# Reshaping a minibinder for a carboxymuconolactone decarboxylase-like protein

The binder covers a mixed surface of helices and loops on a bacterial carboxymuconolactone decarboxylase-like domain-containing protein. This surface offers a hydrophobic patch, exposed backbone and several charged side chains. Every complex described here is a computer model, and every outcome is a prediction, not a measurement.

Target sequence: MARIPIATRESVPEAQRAVFDEMVQGLGAVPQYGPGSVMIHVPQAHQWATALNQYLRNDSSLPKKIQELAMLVTARELDCQHIWNAHATSARQAGVPDGVVDHLRDRKDLPELAADEAAVVNYGRELFRTHRVSRGAFQSALEQFGRQGVVELGLIFGNYSMLAVLINSFDTDLPPDRTERLLPV

Starting binder, 65 residues: MRKLTRKERREANLREMQEVAAKKIEEFTKKYGGPDSPEFRAAFQNAMSARFGPGFPIKAFLRKR

Predicted complex (target, then binder):
Amino acid sequence: MARIPIATRESVPEAQRAVFDEMVQGLGAVPQYGPGSVMIHVPQAHQWATALNQYLRNDSSLPKKIQELAMLVTARELDCQHIWNAHATSARQAGVPDGVVDHLRDRKDLPELAADEAAVVNYGRELFRTHRVSRGAFQSALEQFGRQGVVELGLIFGNYSMLAVLINSFDTDLPPDRTERLLPV
Amino acid sequence: MRKLTRKERREANLREMQEVAAKKIEEFTKKYGGPDSPEFRAAFQNAMSARFGPGFPIKAFLRKR
């Protein structure tokens, strides 16, 4: 159950109401689910977060498979049901093997990974579990994705960590229309 | 091997958004009535923003009045 009410024009900071109006017009309704329902209480911050998210989704040099896998690693490491359920299906559709998705969900030993997949998973797991990335894991990601790609990979991990923090700390509801299994926690 | 340009990646992403939106519009029309219903709009916004990120511009994907 969400810990804050659905935002209204009157509940957001007065100085940010013009941004609220602009965002809600584009959104078509005040967000009721997910991290958007939290961020819209601070419309200016939501607007900037949206711009970063749109760059990473639309303009990143990373292949779609790699973007989705990075999002899944983030969701699994932070126990974020919303992001996991939003992206497990799209990750499969983007070419992440079902065995990888299912074993990642269940914290089981992963099947043999393609080199690009291993680079993402090792990087992310080290980052989230130890708060550092070994020289080897960093070099592997650099070889697979180049300098721009490694920076964008870090931005995806960071962006989806920010979203997961909001989702988890505000207890946002899961979408009622989900088809993927929940993360065991 | 394969190298999609930035333009090609944008076009592929837009096509995916359009395909998913069309499926969700059909599904939620059955459940909640047309896009004028508040329940439809809430469900559609939720589904699209969950998959494509907060701030997804659902208005651009709903049919005109």
């Amino acid at each position: 159950m969400a810990r804050i009410p659905i935002a209204t024009r009157e509940s957001v900071p007065e100085a940010q109401r013009a941004v609220f109006d602009e965002m809600v017009q584009g959104l078509g309704a005040v967000p009721q689910y997910g991290p958007g329902s939290v961020m819209i209480h601070v419309p200016q911050a939501h607007q900037w977060a949206t711009a970063l998210n749109q760059y990473l989704r639309n303009d990143s040099s990373l292949p779609k498979k790699i973007q989705e896998l990075a999002m899944l690693v983030t969701a699994r490491e932070l126990d974020c049901q919303h992001i996991w359920n939003a992206h497990a299906t799209s990750a499969r559709q983007a070419g992440v093997p079902d065995g990888v998705v299912d074993h990642l969900r269940d914290r089981k030993d992963l099947p043999e990974l393609a080199a690009d997949e291993a680079a993402v998973v090792n990087y992310g797991r080290e980052l989230f579990r130890t708060h550092r990335v070994s020289r080897g894991a960093f070099q592997s990601a650099l070889e697979q994705f180049g300098r721009q790609g490694v920076v964008e990979l870090g931005l995806i991990f960071g962006n989806y960590s920010m979203l997961a923090v909001l989702i988890n700390s505000f207890d946002t509801d899961l979408p009622p229309d989900r088809t993927e299994r929940l993360l065991p926690v | 091997m394969r190298k999609l340009t930035r333009k090609e990646r944008r076009e592929a992403n837009l096509r995916e958004m359009q395909e998913v939106a069309a499926k969700k519009i059909e599904e939620f029309t059955k459940k909640y009535g047309g896009p004028d219903s508040p329940e439809f709009r809430a469900a559609f916004q939720n589904a699209m923003s969950a998959r494509f990120g907060p701030g997804f511009p659902i208005k651009a994907f709903l049919r005109k009045r």

The binder's first helix makes mostly polar contacts, and its second runs past target Pro31 and Tyr33. A loop then reaches target Met39 and Leu163, and the third helix lies beside target Gly26. Each variant is made from, and compared with, the best design so far, called the reference.

## P54I

What happens when binder Pro54, a loop residue resting on target Met39 and Leu163, becomes isoleucine?

Predicted binding is improved, and this variant becomes the reference. Ile54 contacts target Met39 and Ala49. Its larger, branched side chain probably fills this hydrophobic patch better than the compact proline ring.

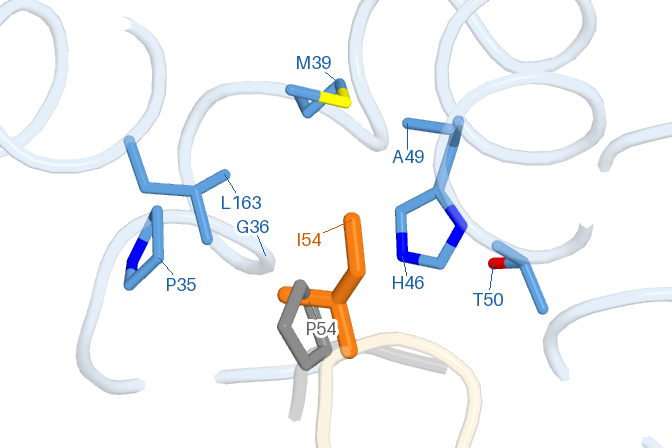
P54I near target Met39, Ala49 and Leu163, with the old side chain gray, the new one orange and target residues blue. Each close-up shows one of several predicted models, with close polar atoms joined by dashes; the discussion ignores those that don't recur across predictions.

## A42V and I58V

Binder Ala42 touches target Gln32, while binder Ile58 lies against target Leu27 and Gly28. How does valine fare at both positions?

The modelled interaction gets stronger, and both substitutions are kept. Val42 also reaches target Tyr33, while Val58 retains its neighbors and adds a backbone hydrogen bond with target Gly26. Either gain could explain the result.

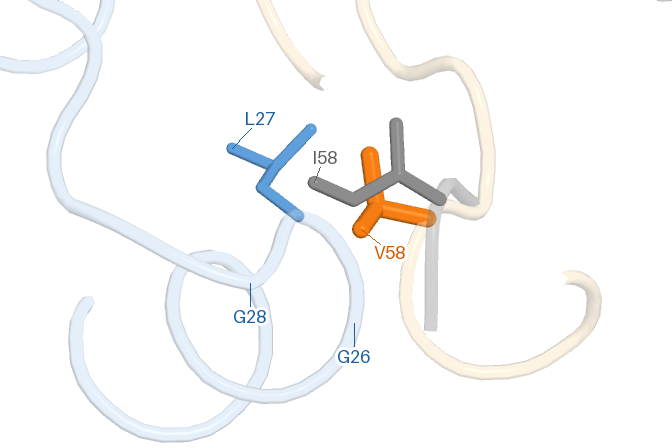
I58V beside target Gly26, Leu27 and Gly28.

## A50V, G53A, V58R and K59R

The backbone of binder Ala50 hydrogen-bonds to target His87, binder Gly53 grazes target Asn53 and Arg57, and binder Val58 and Lys59 bond to the backbone of target Gly26. What follows when they become valine, alanine and two arginines, respectively?

Predicted binding is greatly reduced. The binder cannot be placed reliably, so its new contacts are unknown. All four side chains grow, making crowding a plausible cause.

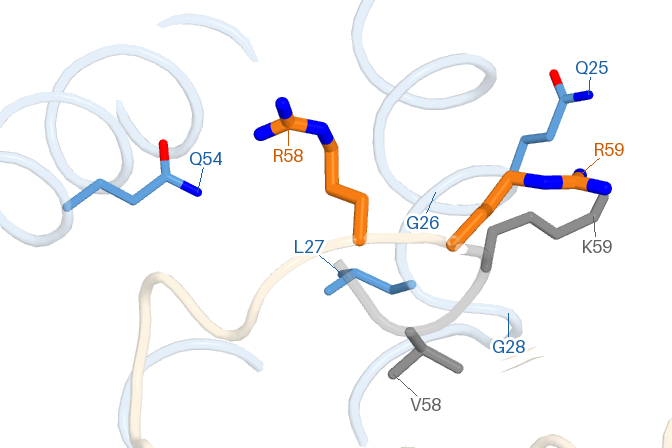
V58R and K59R near target Gln25, Gly26 and Leu27.

## R9F, K31R, I54V and V58W

Binder Arg9 bonds to the backbone of target Ser60, and binder Lys31 pairs with target Asp177. Binder Ile54 and Val58 touch target Met39 and Leu27, respectively. What do phenylalanine, arginine, valine and tryptophan do in their places?

The combination is computed to be highly unfavorable, and no dependable arrangement emerges. A lost hydrogen bond, a less filled hydrophobic patch or tryptophan's bulk could each contribute.

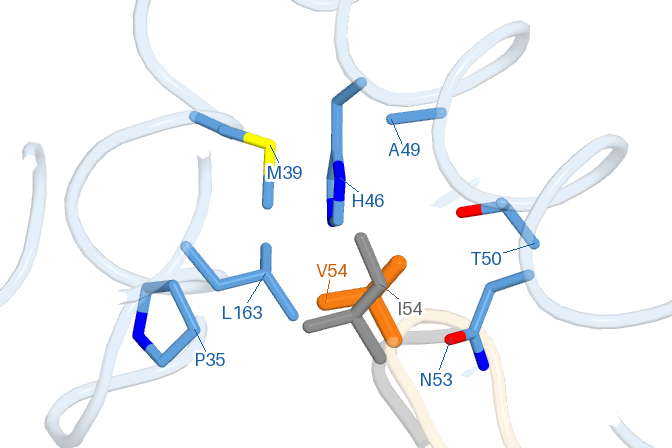
I54V among target Met39, Ala49 and Leu163.

## R9L and V42F

What if leucine replaces binder Arg9, the partner of target Ser60, and phenylalanine replaces binder Val42, which meets target Gln32 and Tyr33?

This variant is expected to be a much weaker binder. Leu9 makes no lasting contact, and Phe42 touches target Ala29 and Gln32 but not Tyr33. Leucine's side chain cannot donate a hydrogen bond, and the aromatic ring may be too large to sit where valine does.

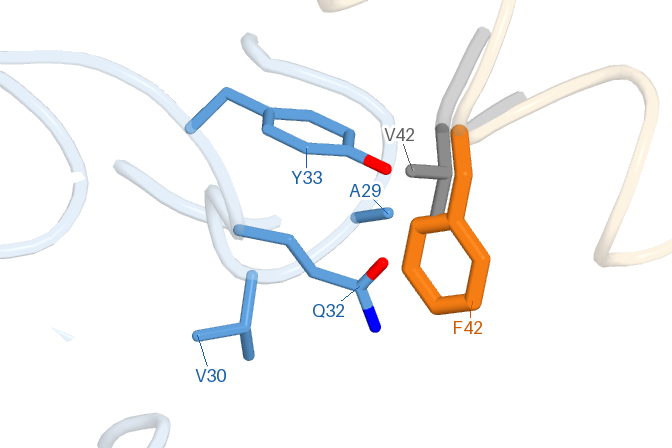
V42F beside target Ala29, Gln32 and Tyr33.

## K24L and K59T

Binder Lys24 has no stable partner on the target, whereas binder Lys59 lies against target Gly26 and bonds to its backbone. How do leucine at 24 and threonine at 59 compare?

Predicted binding is improved, and both enter the reference. Thr59 keeps the old contacts and adds a hydrogen bond to the backbone of target Gln25, while binder Ile54 gains contact with target Thr50. A short hydroxyl side chain seems well suited to exposed backbone. Leu24 has no steady partner but could contribute indirectly.

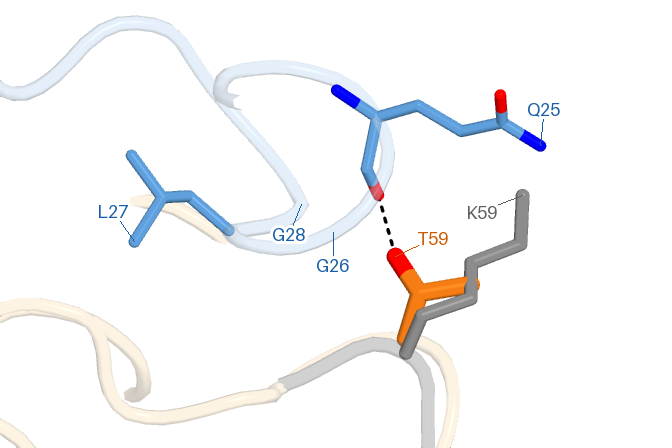
K59T alongside target Gln25 and Gly26.

## R9E and A43I

Binder Arg9 bonds to target Ser60, and binder Ala43 makes no regular contact. What comes of glutamate at 9 with isoleucine at 43?

The modelled interaction gets weaker. Ile43 reaches target Tyr33 and Pro176, but Glu9 finds no partner, and binder Asn13 loses its bond to target Arg57. Glutamate cannot replace arginine as a donor to backbone oxygen, which may outweigh the added packing.

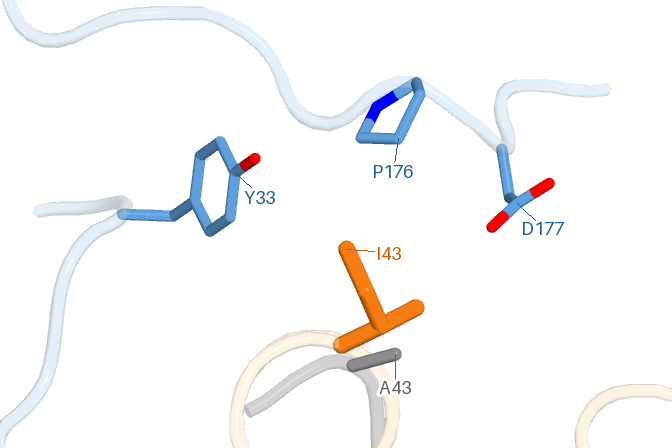
A43I near target Tyr33, Pro176 and Asp177.

## A50L and G53L

Binder Ala50 bonds through its backbone to target His87, and binder Gly53 skims target Asn53 and Arg57. What is the effect of two leucines here?

Predicted binding is sharply reduced, with no trustworthy placement of the binder. There may be too little room, or the loop may need a backbone shape that glycine adopts most easily.

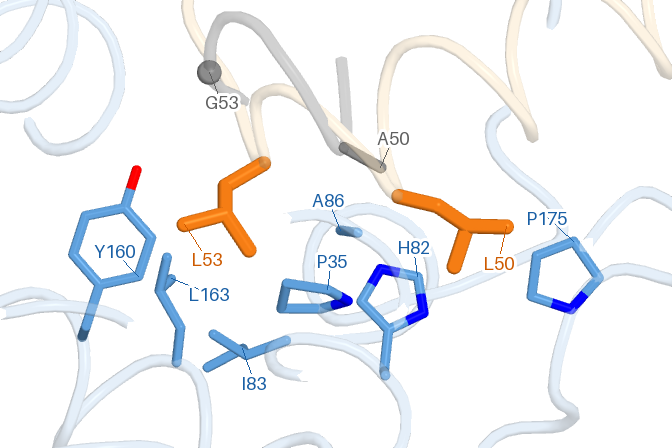
G53L and A50L, overlaid on the reference pose, near target Pro35, His82, Ala86 and Leu163.

## R10K, A50W, I54T and G55N

Binder Arg10 pairs with target Asp59, and binder Ala50 bonds to target His87. In the binder's loop, Ile54 fills the hydrophobic patch and Gly55 brushes target His46 and Thr50. How do lysine, tryptophan, threonine and asparagine fare in their places?

Together they are computed to be strongly unfavorable. Lys10 keeps the salt bridge, Trp50 spreads over target residues including His82 and Pro175, and Asn55 hydrogen-bonds to target His46 and Thr50. Thr54, however, only grazes the patch. The new contacts apparently fail to compensate for lost hydrophobic packing or a disturbed loop.

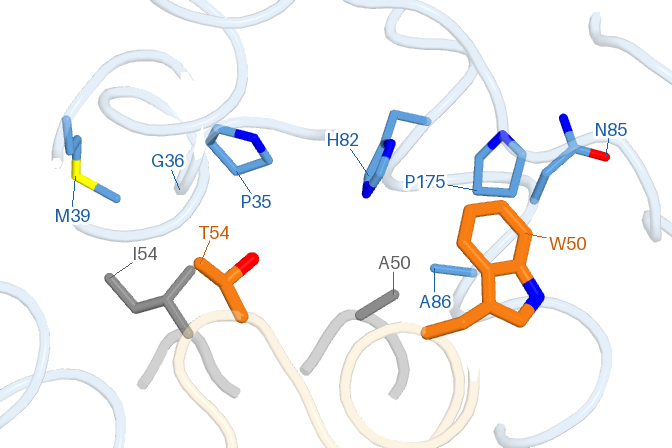
I54T and A50W with target Met39, His82, Ala86 and Pro175.

## Y32R and F56V

Binder Tyr32 lightly touches target Asp177, as binder Phe56 does target Gly26 and Leu27. What happens with arginine at 32 and valine at 56?

The modelled interaction gets much weaker. Arg32 has no steady partner, and Val56 stays at the margin. Elsewhere, binder Lys31 loses its salt bridge to target Asp177, and binder Val42 loses target Tyr33. The aromatic residues may support the binder's own fold, since their direct contacts explain little.

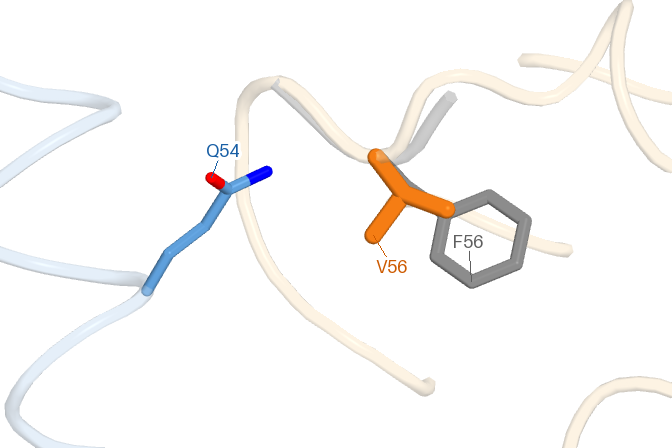
F56V near target Gln54.

## M17Q and N46A

What if binder Met17, just reaching target Asn58, becomes glutamine, while binder Asn46, against target Tyr33 and Pro175, becomes alanine?

Predicted binding is essentially unchanged, so the reference stays. Gln17 hydrogen-bonds to target Asn58, while Ala46 keeps target Tyr33 but loses Pro175. Other contacts shift too, and the gains and losses may cancel.

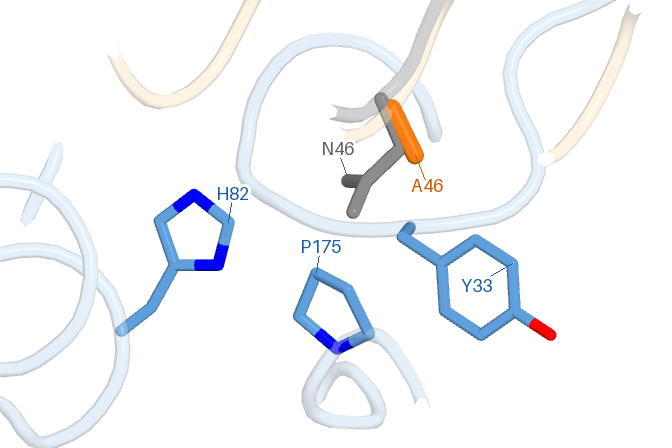
N46A among target Tyr33, His82 and Pro175.

## A47V

Binder Ala47, in the second helix, has no persistent target contact. Does valine make a difference?

The modelled interaction stays about the same, and the substitution is not adopted. Val47 also lacks a steady partner, which probably explains the neutral result.

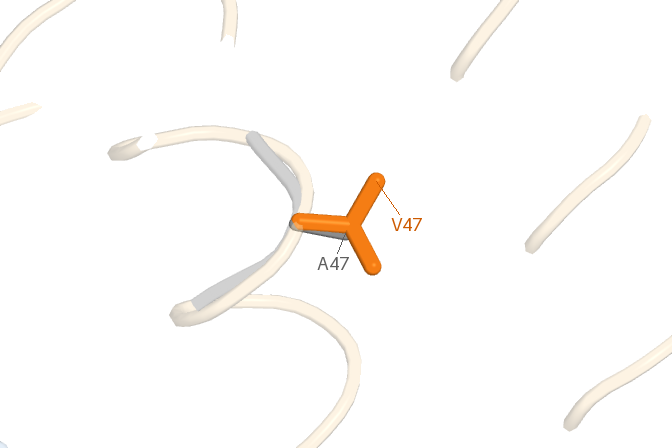
A47V, with no target residue close enough to draw.

## N13I, R41L, V42T and F56V

Binder Asn13 bonds to the backbone of target Arg57. Binder Arg41 touches target Gly28, binder Val42 meets target Gln32 and Tyr33, and binder Phe56 grazes target Gly26 and Leu27. What results from isoleucine, leucine, threonine and valine, respectively?

A far weaker binder is expected. Ile13 touches target Asn58 but lacks the hydrogen bond, Leu41 scarcely reaches target Gly28, and Thr42 loses target Tyr33. New bonds from the binder's backbone to target Gln54 seem insufficient, though no single substitution can be blamed.

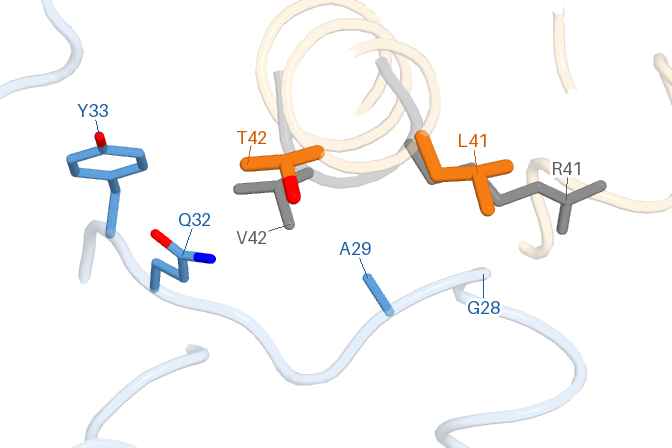
V42T and R41L beside target Gly28, Gln32 and Tyr33.

## E27K, N46G, A47V and A60E

Binder Glu27 sits near the like charge of target Asp177, and binder Asn46 touches target Tyr33 and Pro175. Binder Ala47 and Ala60 lack steady partners. How do lysine, glycine, valine and glutamate perform in these places?

The set is computed to be favorable, and all four are carried forward. Lys27 forms a salt bridge with target Asp177, taking over from binder Lys31. Binder Val47 now meets target Pro176, and binder Leu24 reaches target Asp177. Gly46 only brushes its old neighbors, and Glu60 has no steady partner.

Turning repulsion into attraction is a plausible explanation, although it is not isolated. A47V, neutral alone, shows that a residue's contacts can depend on accompanying substitutions.

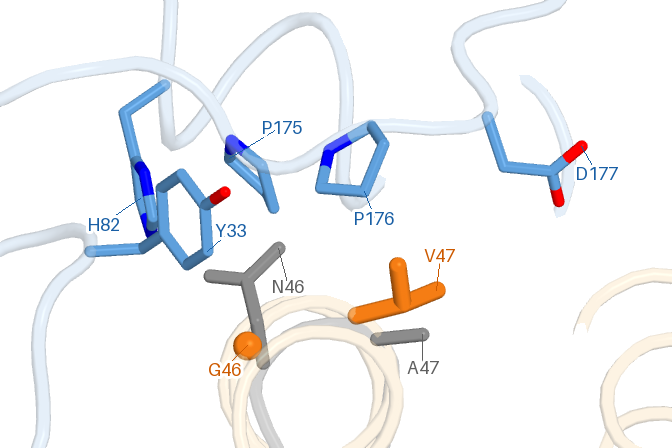
N46G and A47V near target Tyr33, Pro175 and Pro176.

## F28W and G53Y

Binder Phe28 rests against target Asp177, and binder Gly53 skims target Asn53 and Arg57. What do tryptophan at 28 and tyrosine at 53 bring?

Predicted binding is greatly reduced. Trp28 retains its contact and Tyr53 lies against target Gln54 and Arg57, but binder Ile54 loses target Leu163 and binder Val42 loses target Tyr33. As with alanine and leucine at 53, replacing glycine may distort the loop.

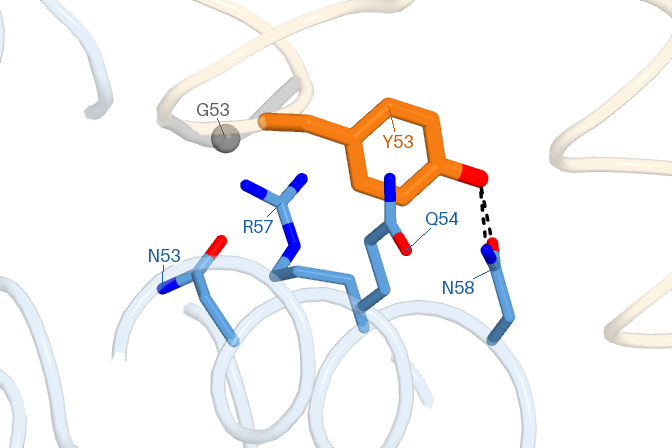
G53Y beside target Asn53, Gln54 and Arg57.

## Q45Y and G55V

Binder Gln45 bonds to the backbone of target Leu27 and Ala29 and touches target Pro31. Binder Gly55 brushes target Leu27, His46, Thr50 and Gln54. What if they become tyrosine and valine?

The modelled interaction gets far weaker, and the binder's position is uncertain. Tyrosine probably cannot reproduce the amide's hydrogen bonds, while valine may crowd or strain the loop.

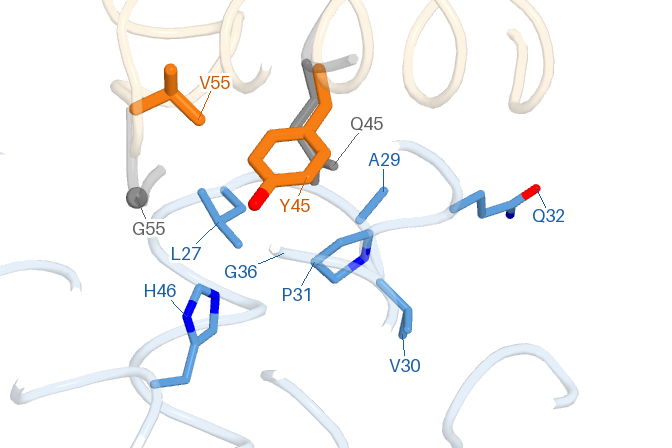
Q45Y and G55V near target Leu27, Ala29, Pro31 and His46.

## I54V and V58N

Binder Ile54 contacts target Met39, Ala49, Thr50, Asn53 and Leu163, while binder Val58 covers target Leu27 and Gly28. How does valine at 54 fare alongside asparagine at 58?

The pair is computed to be very unfavorable, leaving no reliable complex to inspect. Shortening one side chain and making the other polar may weaken hydrophobic packing at both sites.

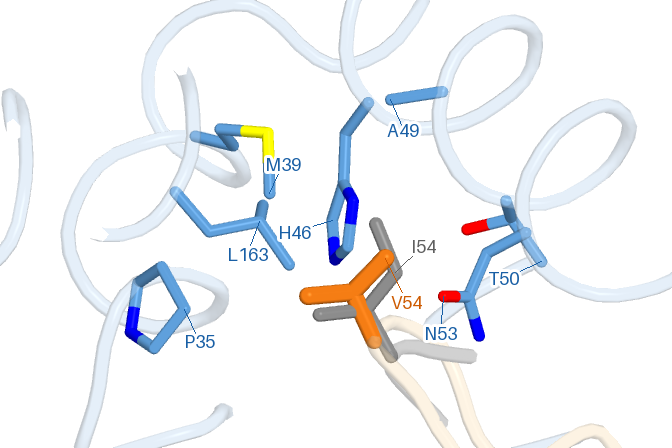
I54V with target Met39, Ala49, Thr50 and Leu163.

## R41Q

What follows when binder Arg41, lying against target Gly28, alone becomes glutamine?

The variant is expected to be a much weaker binder and cannot be positioned with confidence. Arginine's reach or charge may matter, consistent with the variant carrying R41L, but its modest contact does not explain so large an effect.

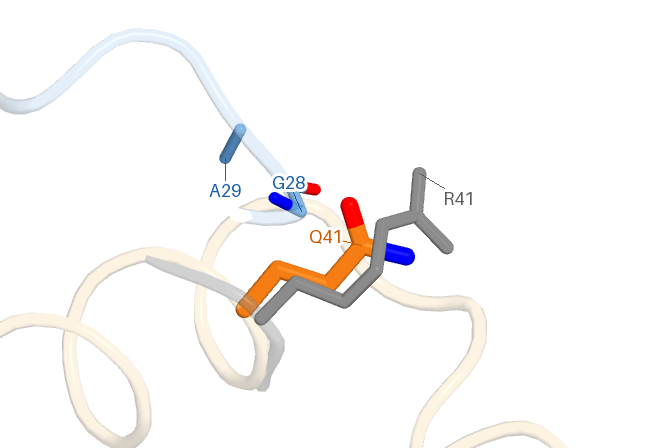
R41Q, overlaid on the reference pose, beside target Gly28 and Ala29.

## The resulting design and what the target wants

The best design overall carries K24L, E27K, A42V, N46G, A47V, P54I, I58V, K59T and A60E. Its predicted binding is greatly improved over the start, and its interface is modelled with confidence.

Final binder: MRKLTRKERREANLREMQEVAAKLIEKFTKKYGGPDSPEFRVAFQGVMSARFGIGFPVTEFLRKR

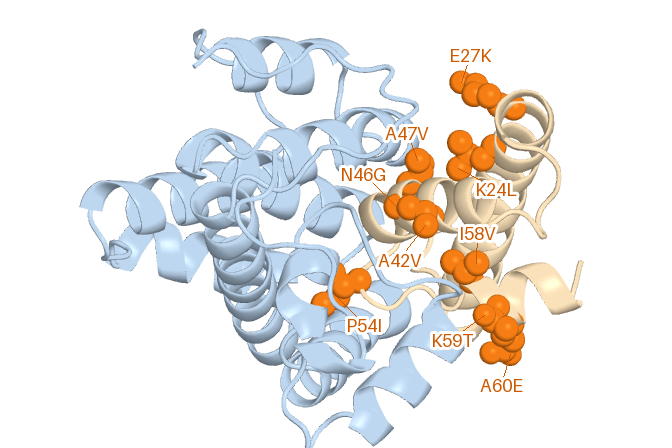
The final complex, with the target pale blue, the binder pale orange and side chains that differ from the start as orange spheres.

The predictions favor branched hydrophobic side chains of closely matched size. The clearest case is binder Ile54, in the patch around target Met39, Ala49 and Leu163. Binder Val42 against target Tyr33 and binder Val58 against target Leu27 are supported as a pair.

They also favor hydrogen bonds to exposed target backbone, supplied by binder Arg9, Asn13, Gln45 and Thr59, and complementary charges. Binder Arg6 and Arg10 pair with target Asp59, binder Glu16 with target Lys64, and binder Lys27 with target Asp177. Binder Arg51, never varied, engages target Arg57, Ser90 and Gln93.

The predictions argue against replacing binder Arg41, directly so for glutamine. From combined substitutions only, they also disfavor enlarging binder Ala50, Gly53 or Gly55, shrinking Ile54, putting bulky or polar residues at 42 or 58, and giving up Arg9, Gln45 or the aromatic Tyr32 and Phe56. In these models, added contacts seldom help when they come at the cost of the existing fit.